The target is a bacterial DUF86 domain-containing protein.

Target sequence: MNNRDRTVVGKVLDEIAIAESLMQNEDLASFLEDEKLKRAVCMTVINIGELVKNLTESFRLIHAQVPWKAIAGFRDIAAHKYQTLRMEDVYATVSDDFPSLRTMLEAILENE

Starting minibinder sequence: MTEEEYIELLQEVLEYLKELLEERRRSGSSDEEEERLLAFSPFLIMYIEYLLEEEPFDPDDEELVGYLRRVRERARRRRQQ

All structures and effects on binding described here are computed predictions, not measurements.

## Candidate 1: F43N/Y50I

Introduced into the starting design, F43N/Y50I produces a large predicted loss in binding. Before the change, the binder's F43, in helix 2, lies against target I71, T93, D97 and F98, while its Y50 meets target I77 and K81. The variant cannot be placed reliably on the target. Losing aromatic surface is a plausible cause, but this pair cannot tell us how much each substitution costs. The starting design remains the incumbent, the best design so far.

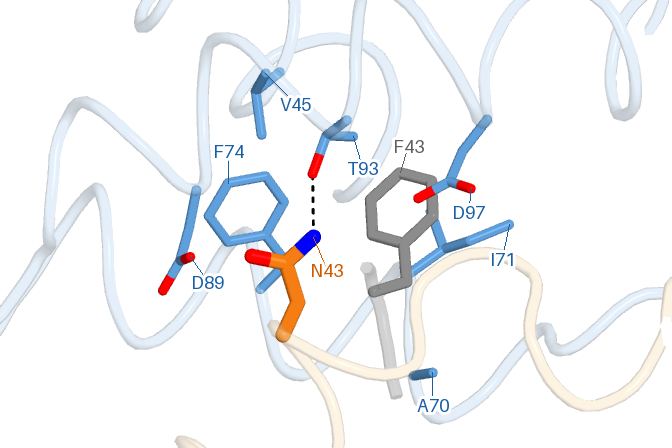
F43N, with the old side chain in gray, the new one in orange and target residues, including I71, T93 and D97, in blue. Here and below, any dashes link polar atoms that lie close in one sampled model; some don't hold up in repeat predictions, and the text doesn't count them.

## Candidate 2: E34G

By the model's reckoning, the E34G variant is a much stronger binder than the incumbent. Neither glutamate nor glycine at this helix 2 position touches the target consistently, so the effect is presumably indirect. Binder F40 gains target D97 and S100, and binder P42 gains target T93, although binder L44 leaves target P67. Glycine may let the helix settle differently. E34G is carried forward.

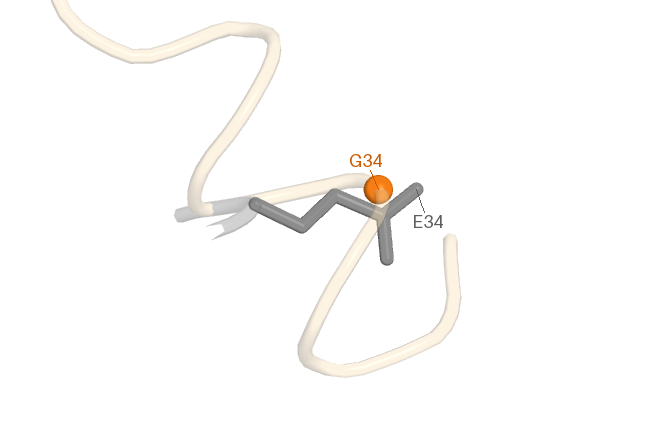
E34G, with no target residue near enough to be drawn.

## Candidate 3: F40L

As far as predicted binding goes, F40L is strongly detrimental. In helix 2, the binder's F40 covers target V66, P67, D97, S100 and L101. Leucine keeps most of these, trading S100 for M104, but binder P42 loses target T93 and binder Y67 loses a hydrogen bond to the backbone of target Q65. Hydrophobicity alone seems insufficient, and the flat ring may help seat the binder.

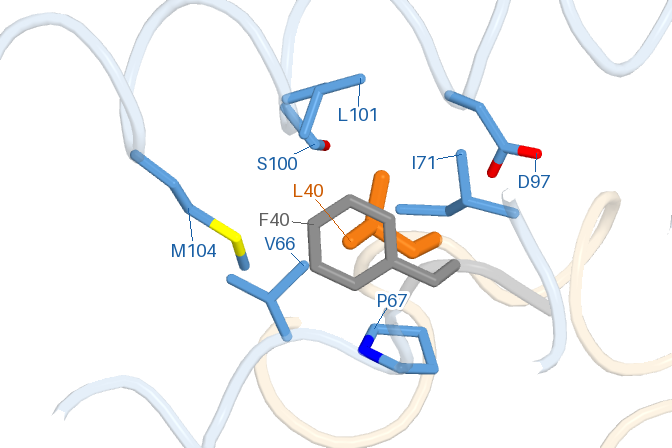
F40L beside target V66, P67, S100, L101 and M104.

## Candidate 4: L64W

Given L64W, modelled binding to the target rises. The binder's L64, in helix 3, touches only target K69, whereas tryptophan also reaches A70. Its broad ring probably covers more of the lysine's hydrocarbon stem and the neighbouring alanine. Binder L44 also regains target P67, while a salt bridge between binder E49 and target R86 is among the contacts lost. L64W joins E34G in the incumbent.

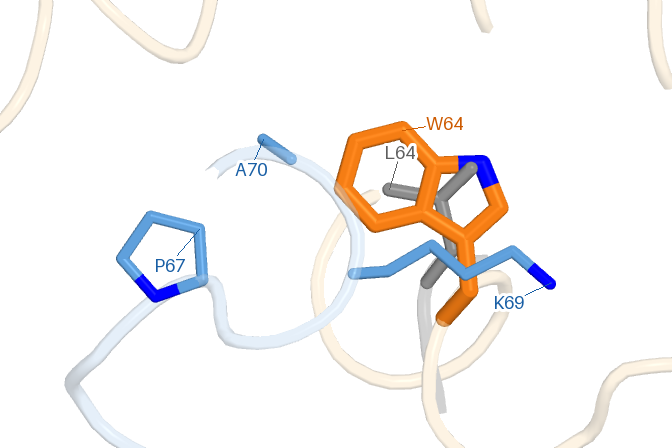
L64W beside target P67, K69 and A70.

## Candidate 5: F43W

With F43W, the predicted complex seems about as tightly bound as before. Tryptophan keeps phenylalanine's contacts with target V45, I71, T93, D97 and F98, including the backbone hydrogen bond to D97, and adds I48 and L101. Meanwhile, binder L44 loses target P67. The pocket apparently accepts a larger ring without rewarding it, and the incumbent keeps F43.

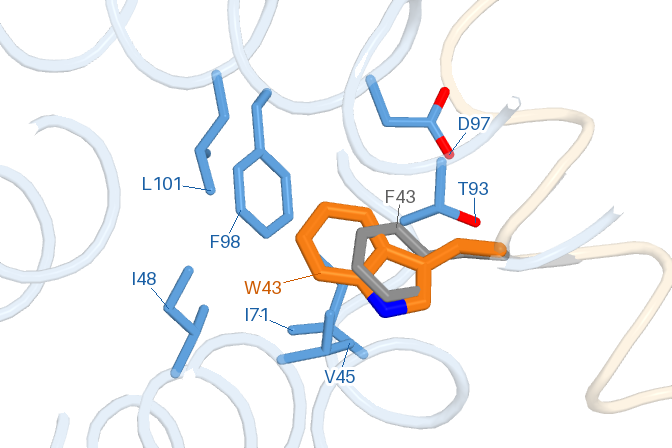
F43W among target V45, I48, I71, F98 and L101.

## Candidate 6: Y67M

The expected effect of Y67M is that binding gets much weaker. The binder's Y67, in helix 3, lies along the target loop at Q65, V66 and P67. Methionine retains only P67, and binder E63 no longer nestles against target R60. Aromatic rings stack well on proline, and a flexible chain may be a poor replacement.

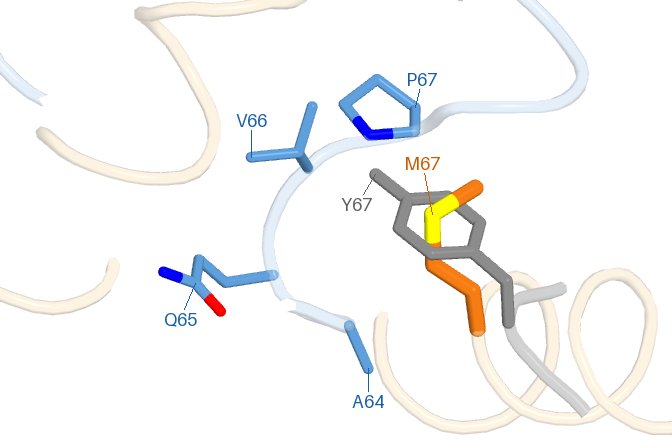
Y67M beside target A64, Q65, V66 and P67.

## Candidate 7: F40Y

Introduced into the incumbent, F40Y produces a computed loss in binding. Tyrosine holds target V66 and P67 but gives up D97, S100 and L101, and the salt bridge from binder E53 to target K81 disappears. The added hydroxyl may be awkward to accommodate where phenylalanine sits, shifting the ring. The incumbent is unchanged.

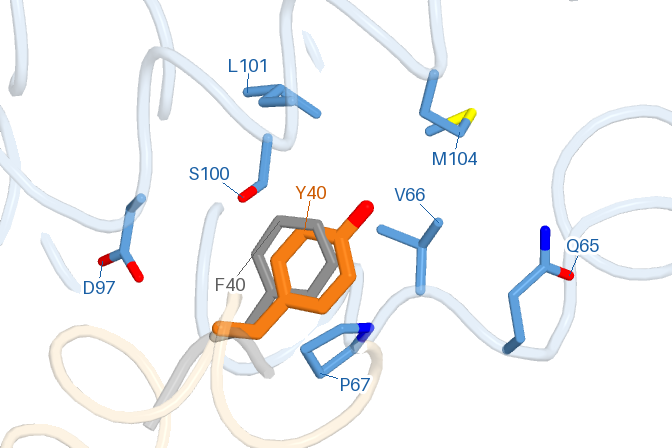
F40Y near target V66, P67, D97, S100 and L101.

## Candidate 8: E53K

The model rates the E53K variant a weaker binder than the incumbent. The binder's E53, in helix 2, forms a salt bridge with target K81, while lysine finds no lasting partner. Binder Y50 also loses target D76. Reversing the charge probably turns an attraction to K81 into a repulsion.

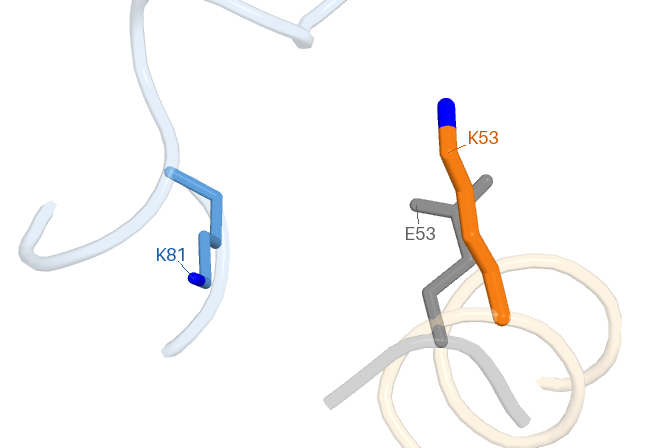
E53K near target K81.

## Candidate 9: Y50I

For predicted binding, Y50I alone is highly detrimental. The binder's Y50 spans target D76, I77, H80 and K81, but isoleucine reaches only I77. Further along the helix, binder F40 and P42 also shed contacts. A short, branched side chain seems unable to cover this mixed polar and nonpolar surface as tyrosine does.

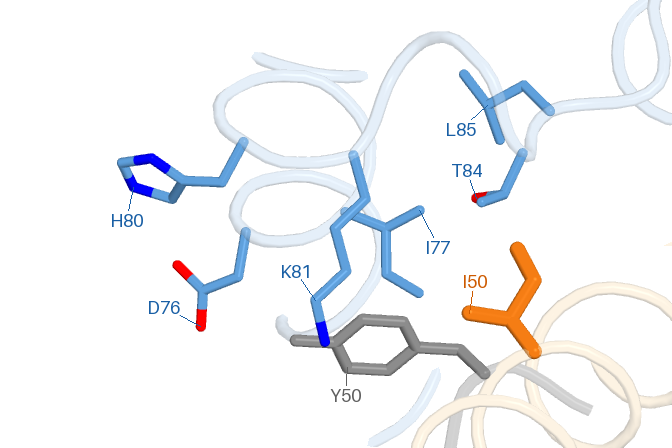
Y50I beside target D76, I77, H80 and K81.

## Candidate 10: Y47F/Y50Q

Given Y47F/Y50Q, computed binding drops sharply. At binder position 47, in helix 2, phenylalanine preserves tyrosine's contacts with target K69, A70 and G73. At binder position 50, glutamine keeps only target I77, just as isoleucine does. That resemblance points toward Y50Q, although neither substitution is tested alone and Y47F cannot be assumed harmless.

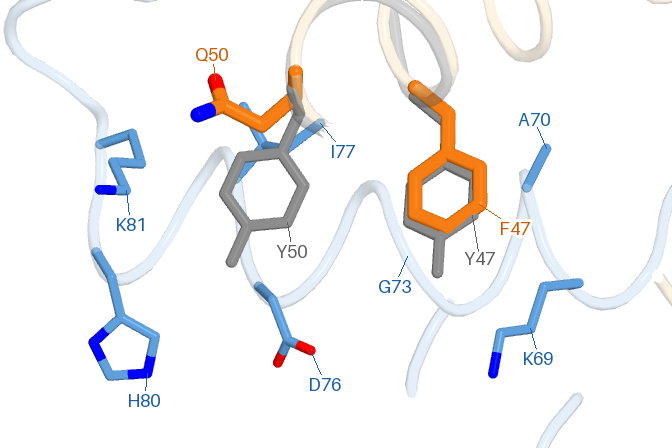
Y47F/Y50Q along target K69, A70, G73, D76, I77, H80 and K81.

## Candidate 11: Y67L

With Y67L, the modelled complex seems far more loosely bound. Leucine touches target P67 but loses Q65 and V66, and binder F40 slips away from target D97 and S100. As with methionine, a nonpolar side chain apparently cannot stand in for tyrosine on this loop.

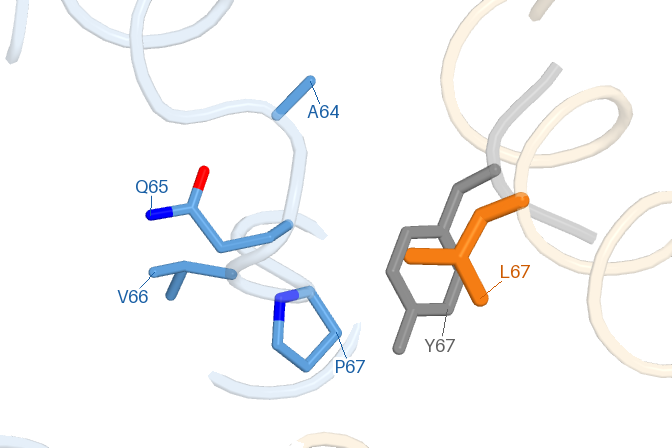
Y67L beside target A64, Q65, V66 and P67.

## Candidate 12: M46H

M46H is expected to make binding much weaker. The binder's M46, in helix 2, rests against target F74 and D89. Histidine leaves both for I77, and the contacts of binder F40, P42 and L44 shift as well. A rigid, polar ring probably suits the surface of target F74 less well than pliable, nonpolar methionine.

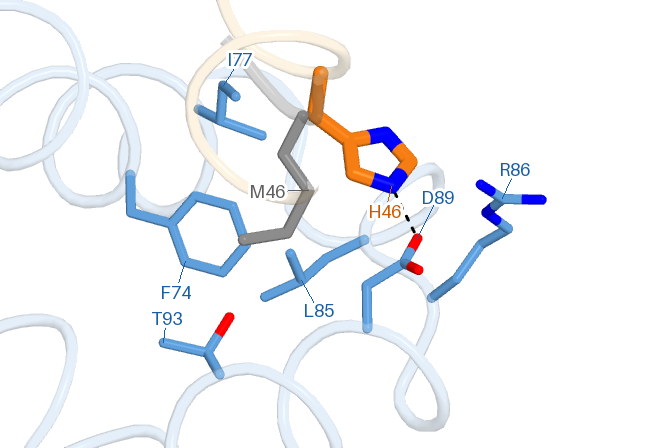
M46H near target F74, I77 and D89.

## Candidate 13: M46A

Placed in the incumbent, M46A produces a large predicted loss in binding. Alanine still touches target F74 and D89, so its partners alone do not explain the result. It may simply fill too little of the space. Elsewhere, binder F43 loses target V45, binder Y50 loses target D76, and binder E53 loses its salt bridge.

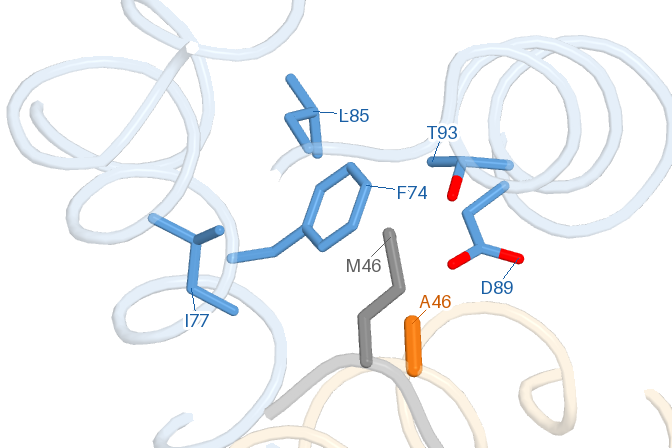
M46A near target F74, L85 and D89.

## Candidate 14: F43V/Y50M

By the model's estimate, the F43V/Y50M variant is a far weaker binder than the incumbent. Valine keeps target I71 and the backbone hydrogen bond to D97, but exchanges V45, T93 and F98 for A70 and F74. Methionine reaches only target I77. Both substitutions remove a ring and could contribute, and their effects cannot be separated here.

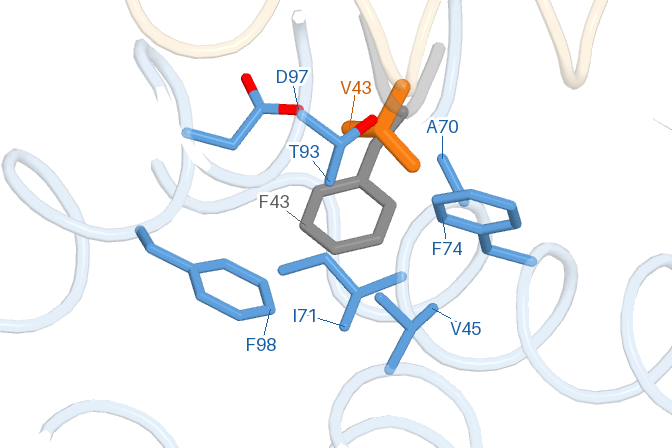
F43V among target V45, A70, I71, F74, D97 and F98.

## Candidate 15: Y67V

As far as modelled binding goes, Y67V is severely detrimental. Valine gives up tyrosine's contacts with target Q65, V66 and P67 and only grazes A64. It is probably too short to lie along the loop. Binder F40 and E63 lose contacts too, as they do with Y67M and Y67L.

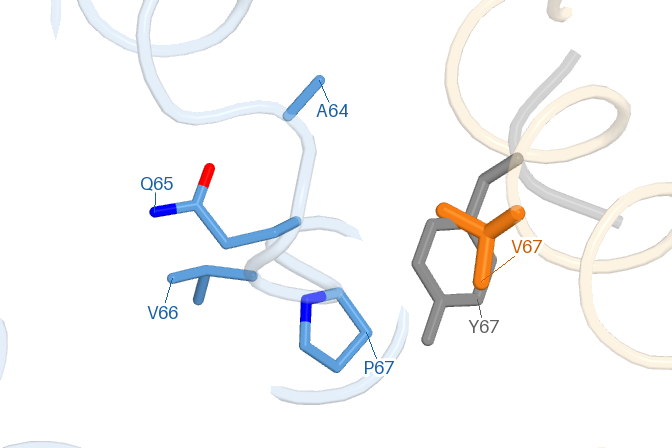
Y67V near target A64, Q65, V66 and P67.

## Candidate 16: Y47E

Given Y47E, predicted binding falls steeply. The binder's Y47 lies over target K69, A70 and G73, where the small alanine and glycine leave room for a ring. The variant has no dependable modelled position, so its contacts cannot be read. A charge is plausibly costly to bury on this patch, even with a lysine nearby.

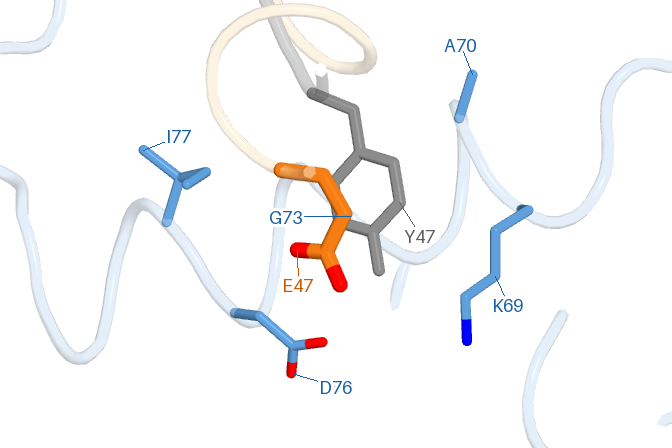
Y47E near target K69, A70 and G73.

## Candidate 17: F40Y/P42N

With F40Y/P42N, the predicted complex seems more tightly bound. In helix 2, asparagine keeps proline's contacts with target A92, T93 and D97 and adds backbone and side-chain hydrogen bonds to D97. Proline can donate neither kind. Binder Y40 touches target V66, P67 and L101 but loses D97 and S100. Binder F43 and L44 gain target A70, while binder E53 loses its salt bridge and binder Y67 keeps only target P67.

Since F40Y alone does worse in the same incumbent, P42N appears to supply the gain, probably through its hydrogen bonds, though it is untested without F40Y. Both substitutions are carried forward.

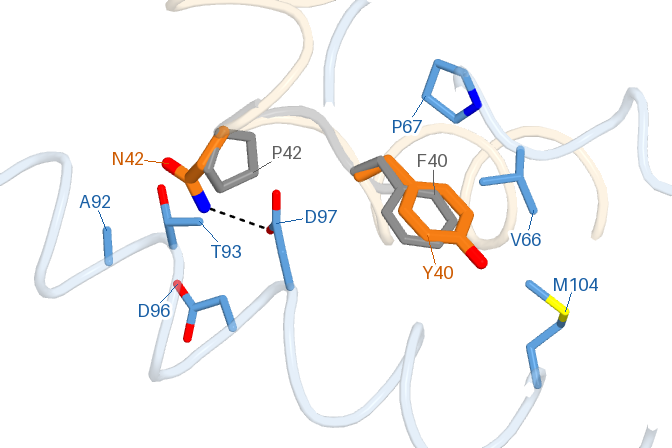
F40Y/P42N beside target V66, P67, A92, T93 and D97.

## Candidate 18: Y67I

The expected effect of Y67I is much weaker binding. Tyrosine and isoleucine both touch only target P67 here, so direct partners do not explain the difference. However, binder R70 loses its hydrogen bond to the backbone of target A64, and binder E63 loses close contact with target R60. Every replacement of binder Y67 disturbs that E63 contact, suggesting that tyrosine helps position helix 3.

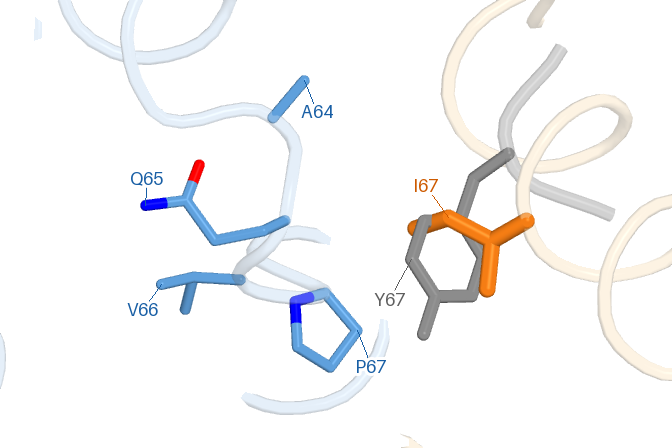
Y67I beside target A64, Q65, V66 and P67.

## What the target wants

The best design overall is candidate 17, carrying E34G/F40Y/P42N/L64W, and it is predicted to bind far better than the starting design.

Final sequence: MTEEEYIELLQEVLEYLKELLEERRRSGSSDEEGERLLAYSNFLIMYIEYLLEEEPFDPDDEEWVGYLRRVRERARRRRQQ

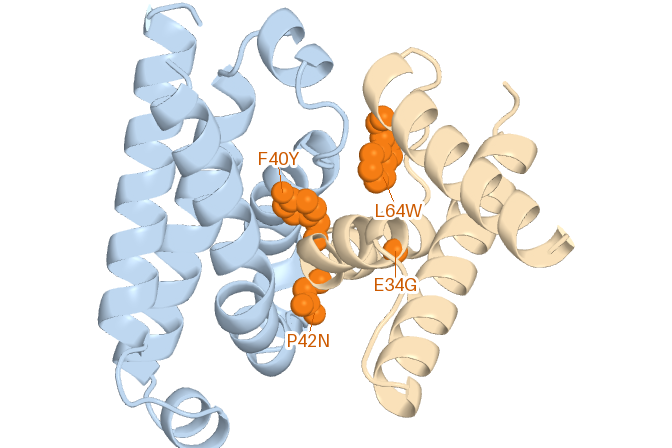
The whole final complex, with the target in pale blue, the binder in pale orange and the side chains that differ from the start as orange spheres.

The predictions favor a binder whose helix 2 presents a largely aromatic face. That means phenylalanine or tryptophan at position 43 for the pocket around target I71 and F98, Y47 over target A70 and G73, Y50 across target D76, I77 and K81, and M46 against target F74. They also favor a hydrogen bond donor at binder position 42, facing target D97. At binder position 40, phenylalanine is preferred among the single substitutions, and tyrosine is carried forward only alongside N42.

On the binder's helix 3, the predictions favor W64 against target K69 and A70, and Y67 on target P67. Glycine at binder position 34 helps without any steady contact of its own.

The changes to avoid in the binder, as modelled, are leucine at 40, histidine or alanine at 46, glutamate at 47, isoleucine at 50, lysine at 53 and aliphatic side chains at 67. Every candidate that gives up an interface aromatic ring for a nonaromatic side chain is predicted to bind far worse.